Substitutions in a nanobody directed at an antibiotic biosynthesis monooxygenase

The target is an antibiotic biosynthesis monooxygenase from Alphaproteobacteria.

Target sequence: MFGLISKLAAKEGQRDVLITLIMQGADVMPGCISYVVAMDADNANEIWITEVWDSAESHAASLQLPSVAASIQQAMPLIDMTAESLQKKTTPVGGRGVG

Starting nanobody, numbered sequentially along the chain: QVQLVESGGSLVQPGGSLRLSCAASGRTSSIALIGWFRQAPGKEREFVAAIIWSGTATNYADSAKGRFTLSRDNTKNTVYLQMNSLKPDDTAVYYCAAIEGLDSAIGINNFEYWGQGTQVTVSS

A model of the two together, with the target as the first chain:
């Protein structure tokens, strides 16, 4: 299994719209086991995404899906490019909701 | 590796126009996004605009919106920043920068490759 834990920021006032676009792009993704989008509890602009994939290759292939590409095109203007992001690659070993 | 070289910086009068170029070389197929940043004397580097390498989506800072336009010529591996209605406050060194790979997280710390900068001066 291949995992990602990510943080990104929306421009002020745009977090709800950005989340909607992210979730639309994530509707059908072959090899995706889990895809959780969450609002940061303290920062009104920040979004966390926790992903689990059957392989790194399935994740890479998802970026070529027309639905994902369309979502990226619509989401790009809403991202705060000045904010610090986080992305951590993980090796999921199991847990409730991953199997 | 990706190398970036800016060009086109010059002295212009207020209200004038200028086009900056960012030429990419090396492993350009790995580029996901090109951004422009600027740094005025005594100030922090700030975001200006960004464009997806293999698409049309752009992101403009409020200070650039309506005045600056990004475009791309993939046959030359070059991104252009067309700057119109220039103001003295636009005086800065302009840097292009690149993100490799487009994952679920995008922020200033993901810009891994940076050019050396080109000076833009707006003064009468």

All structures and outcomes described here are computed predictions, and none has been verified by measurement.

The first variant changes binder Asn59 to Val and Ala105 to Leu; predicted binding is greatly diminished. In the starting design, Asn59 in CDR2 hydrogen bonds to target Lys11 and to the backbone of target Met76 and Ile79, whereas Ala105 in CDR3 only grazes the surface. Valine's side chain cannot make these bonds, a plausible cause, although the variant cannot be placed reliably. The starting design remains the incumbent, the best so far and the parent of the next variant.

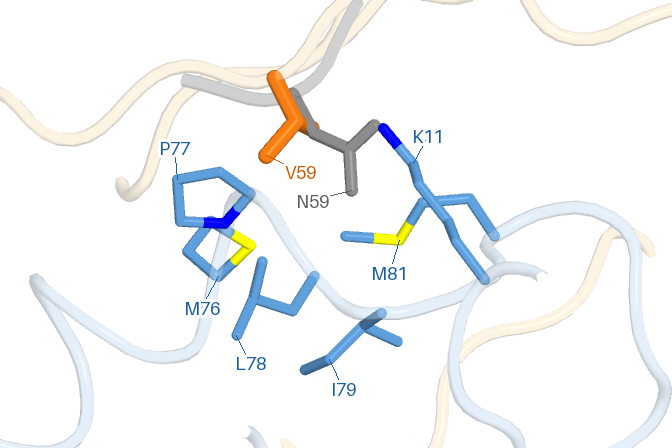
Asn59 to Val, overlaid on the earlier pose near target Lys11, Met76 and Ile79, with the old side chain gray, the new one orange and target residues blue. In every panel, a dashed line is a polar contact in that particular model; only those that persist from model to model count as bonds in the text.

For Leu102 to Met and Ile108 to Leu, both in CDR3, the predicted change in binding is negligible. Position 102 gives up its packing on target Ile72, while Leu108 keeps the backbone hydrogen bonds to target Met81 and Ala83. Binder Phe111 gains contact with target Met81, perhaps compensating. Neither substitution is kept.

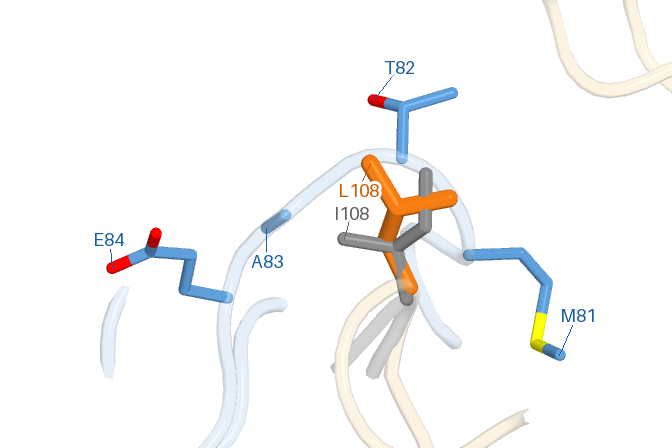
Ile108 to Leu, beside target Met81 through Glu84.

Against the incumbent, Ile52 to Leu with Asp103 to Ser likely ties on predicted binding. Either isomer at CDR2 position 52 lies against target Gln73 and Met76, and position 103 in CDR3 is peripheral before and after. Binder Ala57 loses a backbone hydrogen bond to target Gln73 at little apparent cost. The incumbent stays.

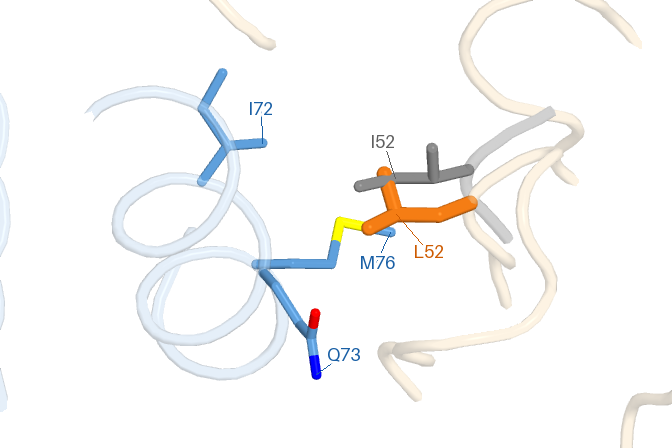
Ile52 to Leu, beside target Ile72, Gln73 and Met76.

For Asn59 to Trp and Ile108 to Tyr, predicted binding is much lower, and the pair is discarded. No dependable structure emerges. The bulky indole probably cannot reproduce the hydrogen bonds of Asn59, but this variant alone cannot separate the two substitutions.

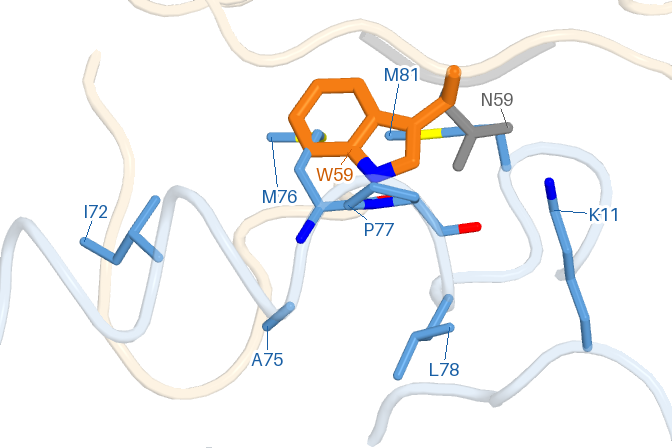
Asn59 to Trp, overlaid on the earlier pose near target Lys11, Met76 and Pro77.

Assuming the binder acquires Thr58 to Lys and Gly107 to Lys, the complex is expected to be about as stable as before. Both original residues sit at the fringe of the interface, and neither lysine finds a firm partner. Binder Ile106 and Ile108 lose contacts with target Met81 while binder Ala50 gains one. The incumbent is unchanged.

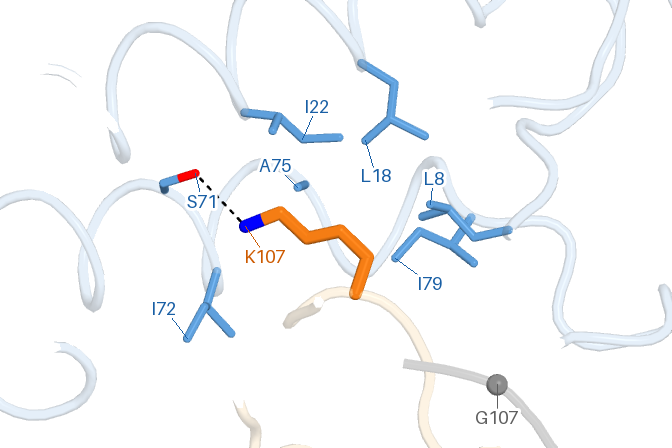
Gly107 to Lys, with the old binder overlaid on the new pose, near target Ile22, Ile72 and Ala75.

With Ser104 to Phe and Ile106 to Leu in CDR3, the binder is predicted to outbind the incumbent. Ser104 hydrogen bonds to target Gln87, whereas the phenyl ring settles against target Ile22, Ser71, Ile72 and Ala75, and binder Asp103 takes over the bond. Leu106 keeps the packing on target Ile79 and Met81. Covering a largely nonpolar helical patch plausibly helps, though neither substitution is tested alone. Both are carried forward.

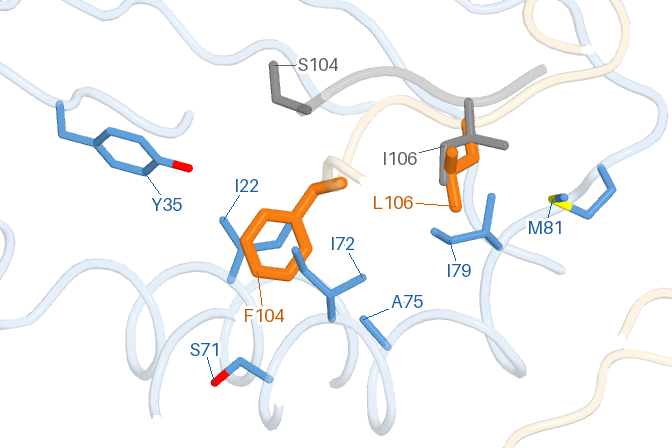
Ser104 to Phe and Ile106 to Leu, among target Ile22, Ile72, Ala75, Ile79 and Met81.

The next variant carries Asp103 to Ile and Ile108 to Val; modelled binding is diminished, and it is dropped. Position 103 trades its hydrogen bond to target Gln87 for packing on target Leu63 and Ile72. Val108 loses the backbone bonds to target Met81 and Ala83, and binder Asn59 releases target Lys11. The added nonpolar contact apparently does not repay these losses.

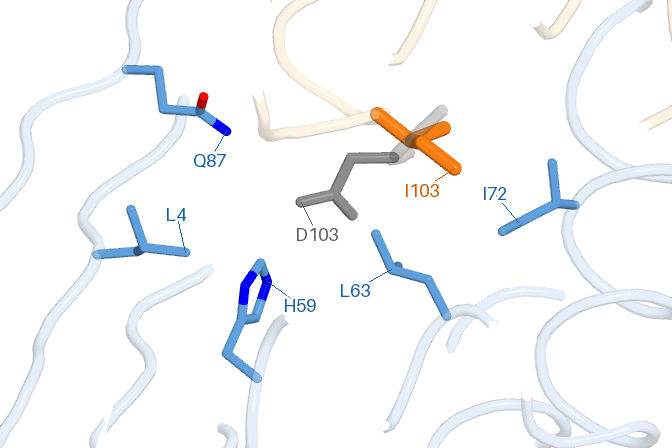
Asp103 to Ile, near target Leu63, Ile72 and Gln87.

For Ala57 to Leu and Phe104 to Arg, the computed change in binding is negligible. Leu57 in CDR2 adds contact with target Pro77. Arg104 keeps target Ile72, reaches target Ile49 and hydrogen bonds to target Tyr35, suggesting that a long side chain with a polar tip can replace the ring. The incumbent stands.

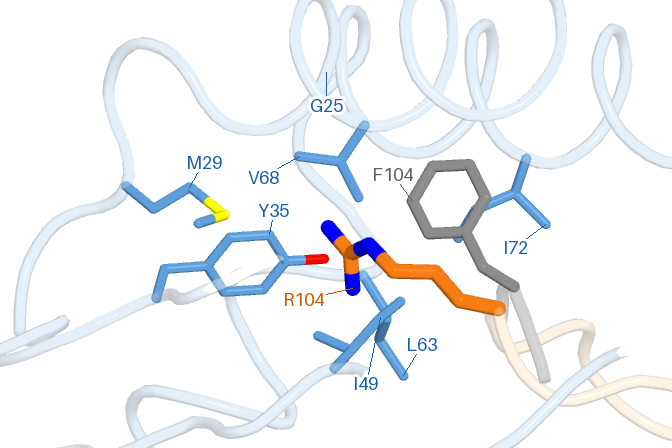
Phe104 to Arg, near target Tyr35, Ile49 and Ile72.

Against the incumbent, Asn59 to His with Gly107 to Tyr is predicted to lose heavily on binding, and is rejected. Its placement is too uncertain to supply contacts. Histidine may lack the geometry for asparagine's hydrogen bonds, or tyrosine may crowd a loop position that earlier accepted flexible lysine.

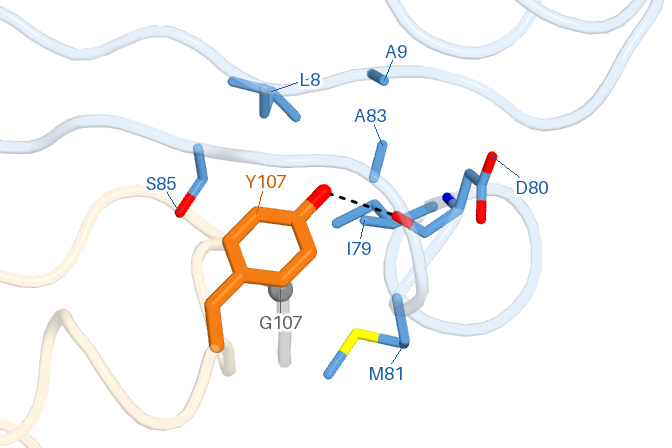
Gly107 to Tyr, near target Met81, Ala83 and Ser85.

For Ile52 to Leu and Ala57 to Gly, predicted binding is higher. Leu52 adds target Ile72 to its contacts with Gln73 and Met76 on the same helix. Gly57 scarcely meets the target, but neighboring binder Thr56 now hydrogen bonds to target Gln73. Since Leu52 appeared earlier in a tied variant, the gain may depend on glycine or the surrounding residues letting CDR2 settle differently. This variant becomes the incumbent.

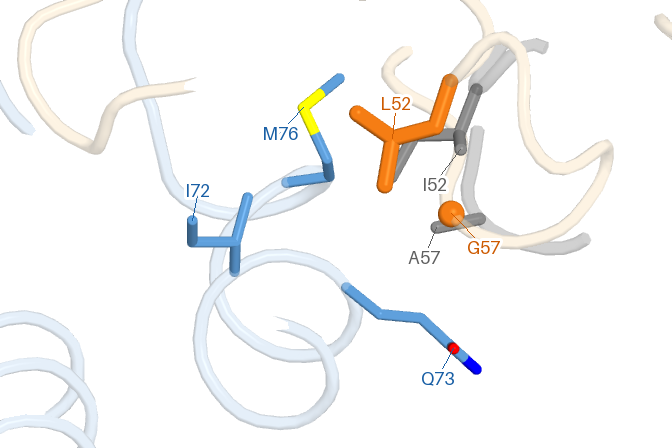
Ile52 to Leu and Ala57 to Gly, beside target Ile72, Gln73 and Met76.

If the binder acquires Leu106 to Ile and Asn110 to Leu, the complex is expected to be roughly as stable as before. Ile106 touches target Ile79 as well as Met81, while Leu110 in CDR3 forfeits a hydrogen bond to target Ser85. These changes may be small or may cancel, and neither is adopted.

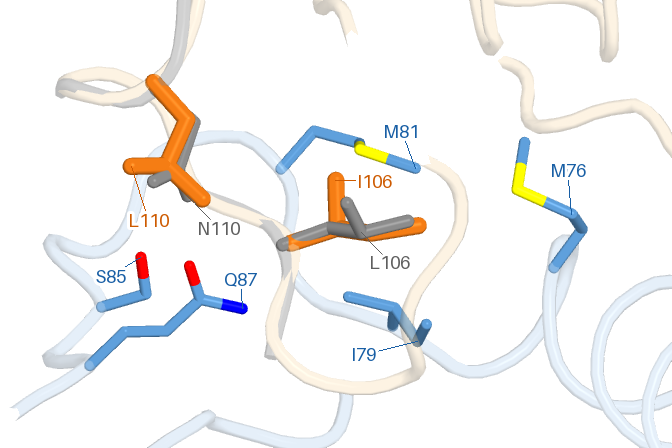
Leu106 to Ile and Asn110 to Leu, near target Ile79, Met81 and Ser85.

With Asn59 to Asp and Leu106 to Phe in place, the binder is predicted to fall far short of the incumbent, which stays. Asp59 forms a salt bridge with target Lys11 but loses the bonds to the backbone of target Met76 and Ile79, presumably because a carboxylate lacks the amide's hydrogen bond donor. Phe106 touches more of the target, yet binder Tyr60, Leu102 and Phe111 lose contacts, so its bulk may also contribute.

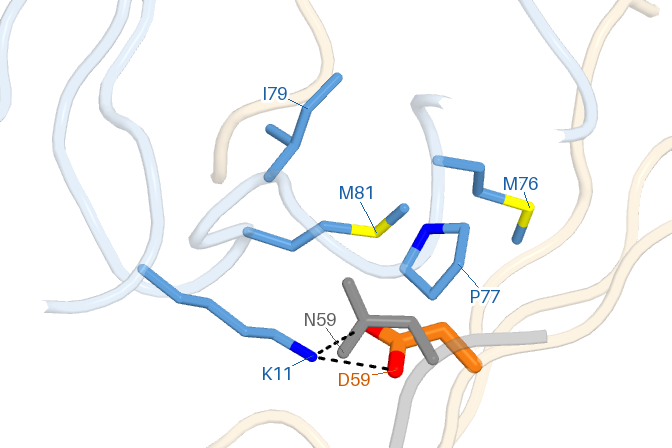
Asn59 to Asp, near target Lys11, Met76 and Ile79.

Another variant combines Leu33 to Gly with Ile108 to Tyr; predicted binding is essentially preserved. Gly33 in CDR1 loses contact with target Met76, while Tyr108 retains the backbone bonds and lies along target Thr82, Ala83 and Glu84. The pair is not kept, but this tolerance points to Trp59 as the likelier problem in the earlier Tyr108 variant.

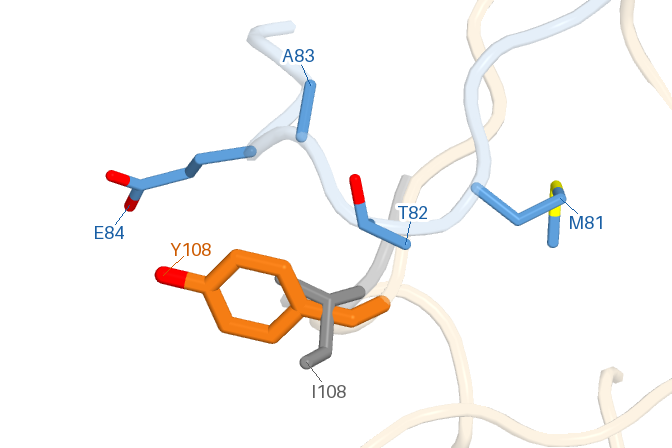
Ile108 to Tyr, beside target Met81 through Glu84.

For Asn109 to Phe and Phe111 to Leu, both in CDR3, the predicted change in binding is a large decrease. Phe109 loses asparagine's hydrogen bonds to target Ser85, and Leu111 no longer rests on target Met81. Binder Ile108 also loses its backbone bond to target Ala83, suggesting that this whole stretch loosens. Both substitutions are discarded.

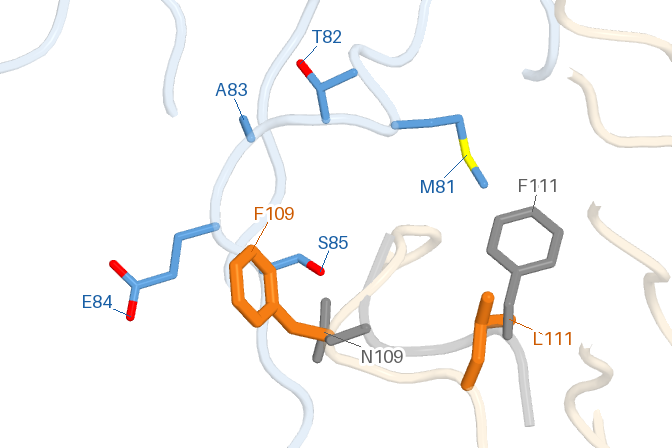
Asn109 to Phe and Phe111 to Leu, along target Met81 through Ser85.

Against the incumbent, Asn59 to Phe with Leu106 to Val loses by a wide margin on predicted binding, and is set aside. Val106 still touches target Met81. Phe59 lies against target Gln73, Met76 and Pro77 without any of asparagine's hydrogen bonds, and binder Leu52 and Thr56 lose contacts too. The damage thus seems centered on CDR2.

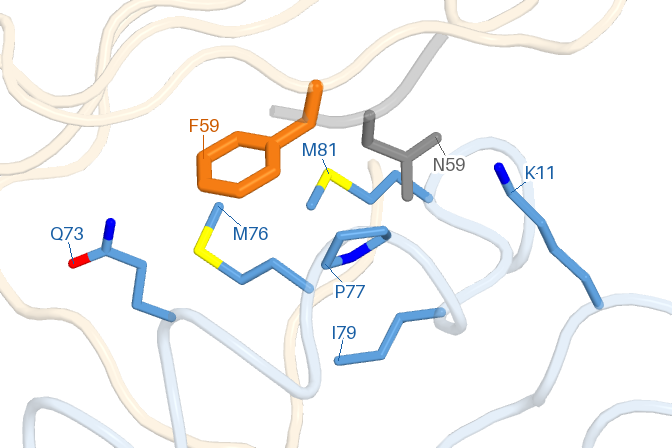
Asn59 to Phe, near target Lys11, Gln73, Met76 and Pro77.

For Leu33 to Tyr and Phe104 to Tyr, computed binding is about steady. Tyr33 maintains contact with target Met76, and Tyr104 covers the same patch as phenylalanine while hydrogen bonding to target Ser71. That bond may only repay the cost of removing the hydroxyl from water. The incumbent is retained.

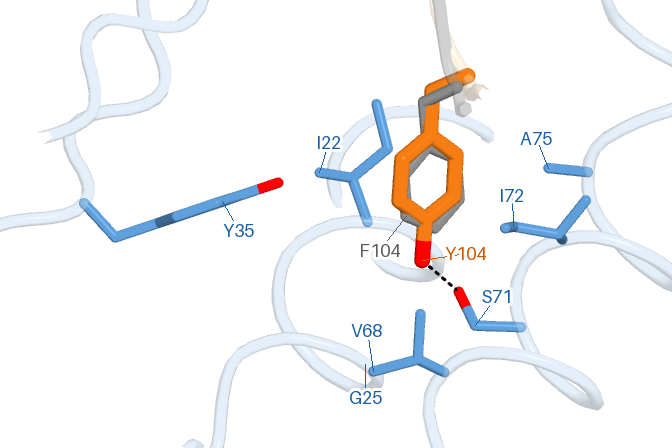
Phe104 to Tyr, among target Ile22, Ser71, Ile72 and Ala75.

Assuming the binder acquires Leu33 to Val and Ile108 to Arg, the complex is expected to be more stable. Val33 still meets target Met76. Arg108 preserves the backbone pairing and adds a salt bridge to target Glu84 and a hydrogen bond to the backbone of target Thr82. Because position 33 seems tolerant, arginine is the likelier contributor, although it is not tested alone. Both substitutions enter the incumbent.

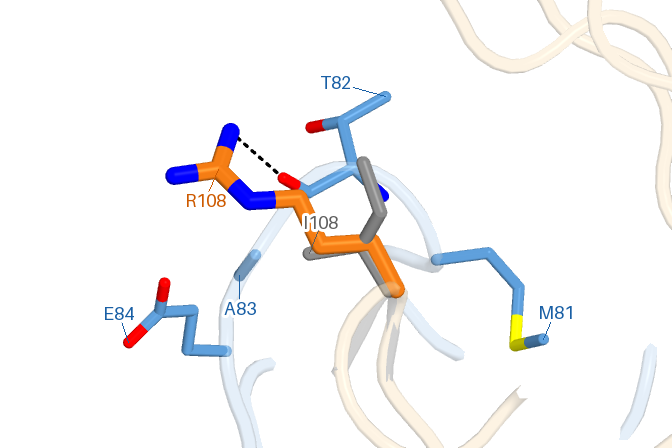
Ile108 to Arg, beside target Met81 through Glu84.

With Leu102 to Tyr and Ala105 to Glu in place, the binder is predicted to underperform the incumbent. Tyr102 keeps contact with target Ile72, and Glu105 reaches target Ser6 while still bonding to target Ser85 and Gln87. Binder Asp103, however, now lies near target Glu51. Repulsion between these acids is possible, but the contacts give no firm explanation. The pair is dropped.

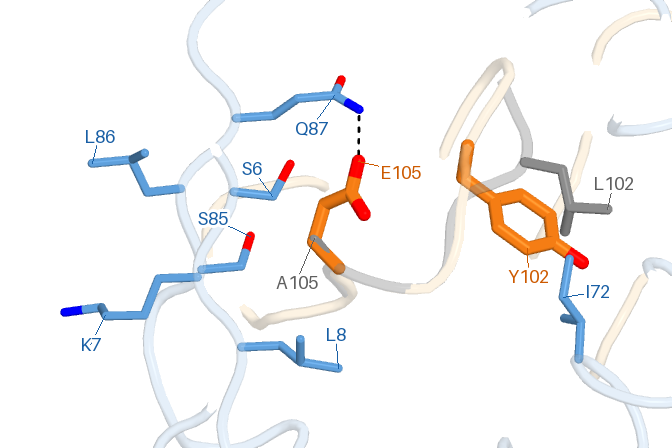
Ala105 to Glu and Leu102 to Tyr, near target Ser6, Ile72, Ser85 and Gln87.

A further variant carries Leu106 to Glu and Arg108 to Leu; predicted binding is sharply diminished, and the incumbent stays. Glu106 leaves target Ile79 and Met81 for Gln87, while Leu108 shifts to target Met76 and Ile79, losing the salt bridge and backbone bonds. Leucine was tolerated at 108 earlier, so a charge at the nonpolar site of 106 may be what displaces the loop.

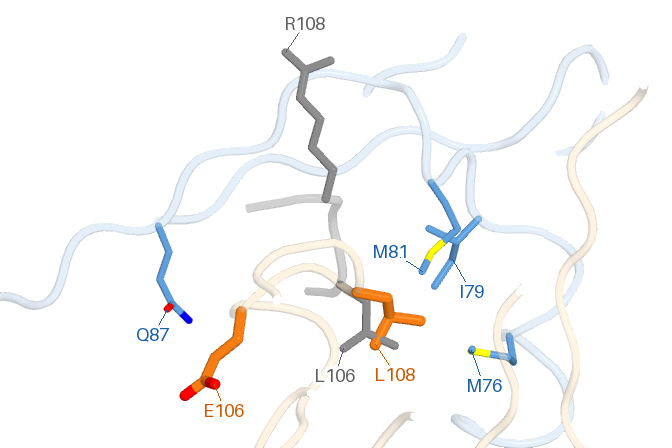
Arg108 to Leu and Leu106 to Glu, with the old binder overlaid on the new pose, near target Met76, Ile79, Met81 and Gln87.

The best design overall carries Leu33 to Val, Ile52 to Leu, Ala57 to Gly, Ser104 to Phe, Ile106 to Leu and Ile108 to Arg. It is predicted to bind far better than the starting nanobody, and its interface is modelled with confidence.

Final sequence: QVQLVESGGSLVQPGGSLRLSCAASGRTSSIAVIGWFRQAPGKEREFVAAILWSGTGTNYADSAKGRFTLSRDNTKNTVYLQMNSLKPDDTAVYYCAAIEGLDFALGRNNFEYWGQGTQVTVSS

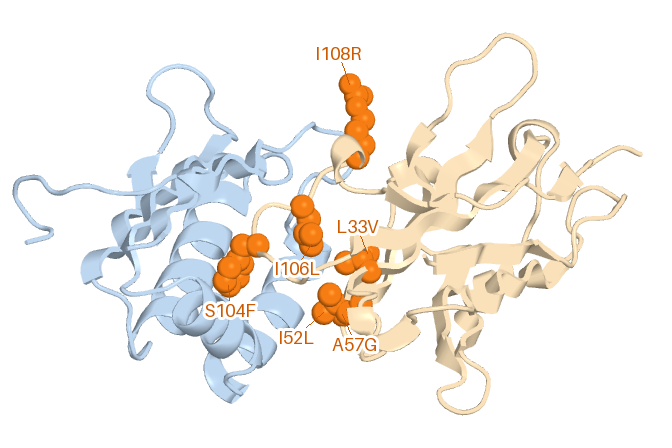
The final complex, with the target pale blue, the binder pale orange and side chains that differ from the start as orange spheres.

The predictions favor a binder that combines precise hydrogen bonds to the target's loops with nonpolar cover for its helices. In CDR2 they favor Asn59, whose amide links target Lys11 with the backbone of target Met76 and Ile79, and Leu52 paired with Gly57. In CDR3 they favor a large side chain at 104 that reaches target Ile72 (Phe, Tyr or Arg), Leu or Ile at 106 against target Met81, and Arg108 beside target Glu84 with its backbone pairing intact. Binder position 33 accepts a range of sizes.

Because substitutions come in pairs, the warnings are inferences. The firmest is against replacing binder Asn59, since every variant that does so has far weaker predicted binding. The predictions also disfavor replacing binder Asn109 and Phe111 together, placing an acid at binder position 105 or 106, and pulling CDR3 away from the target loop that runs from Met81 to Ser85.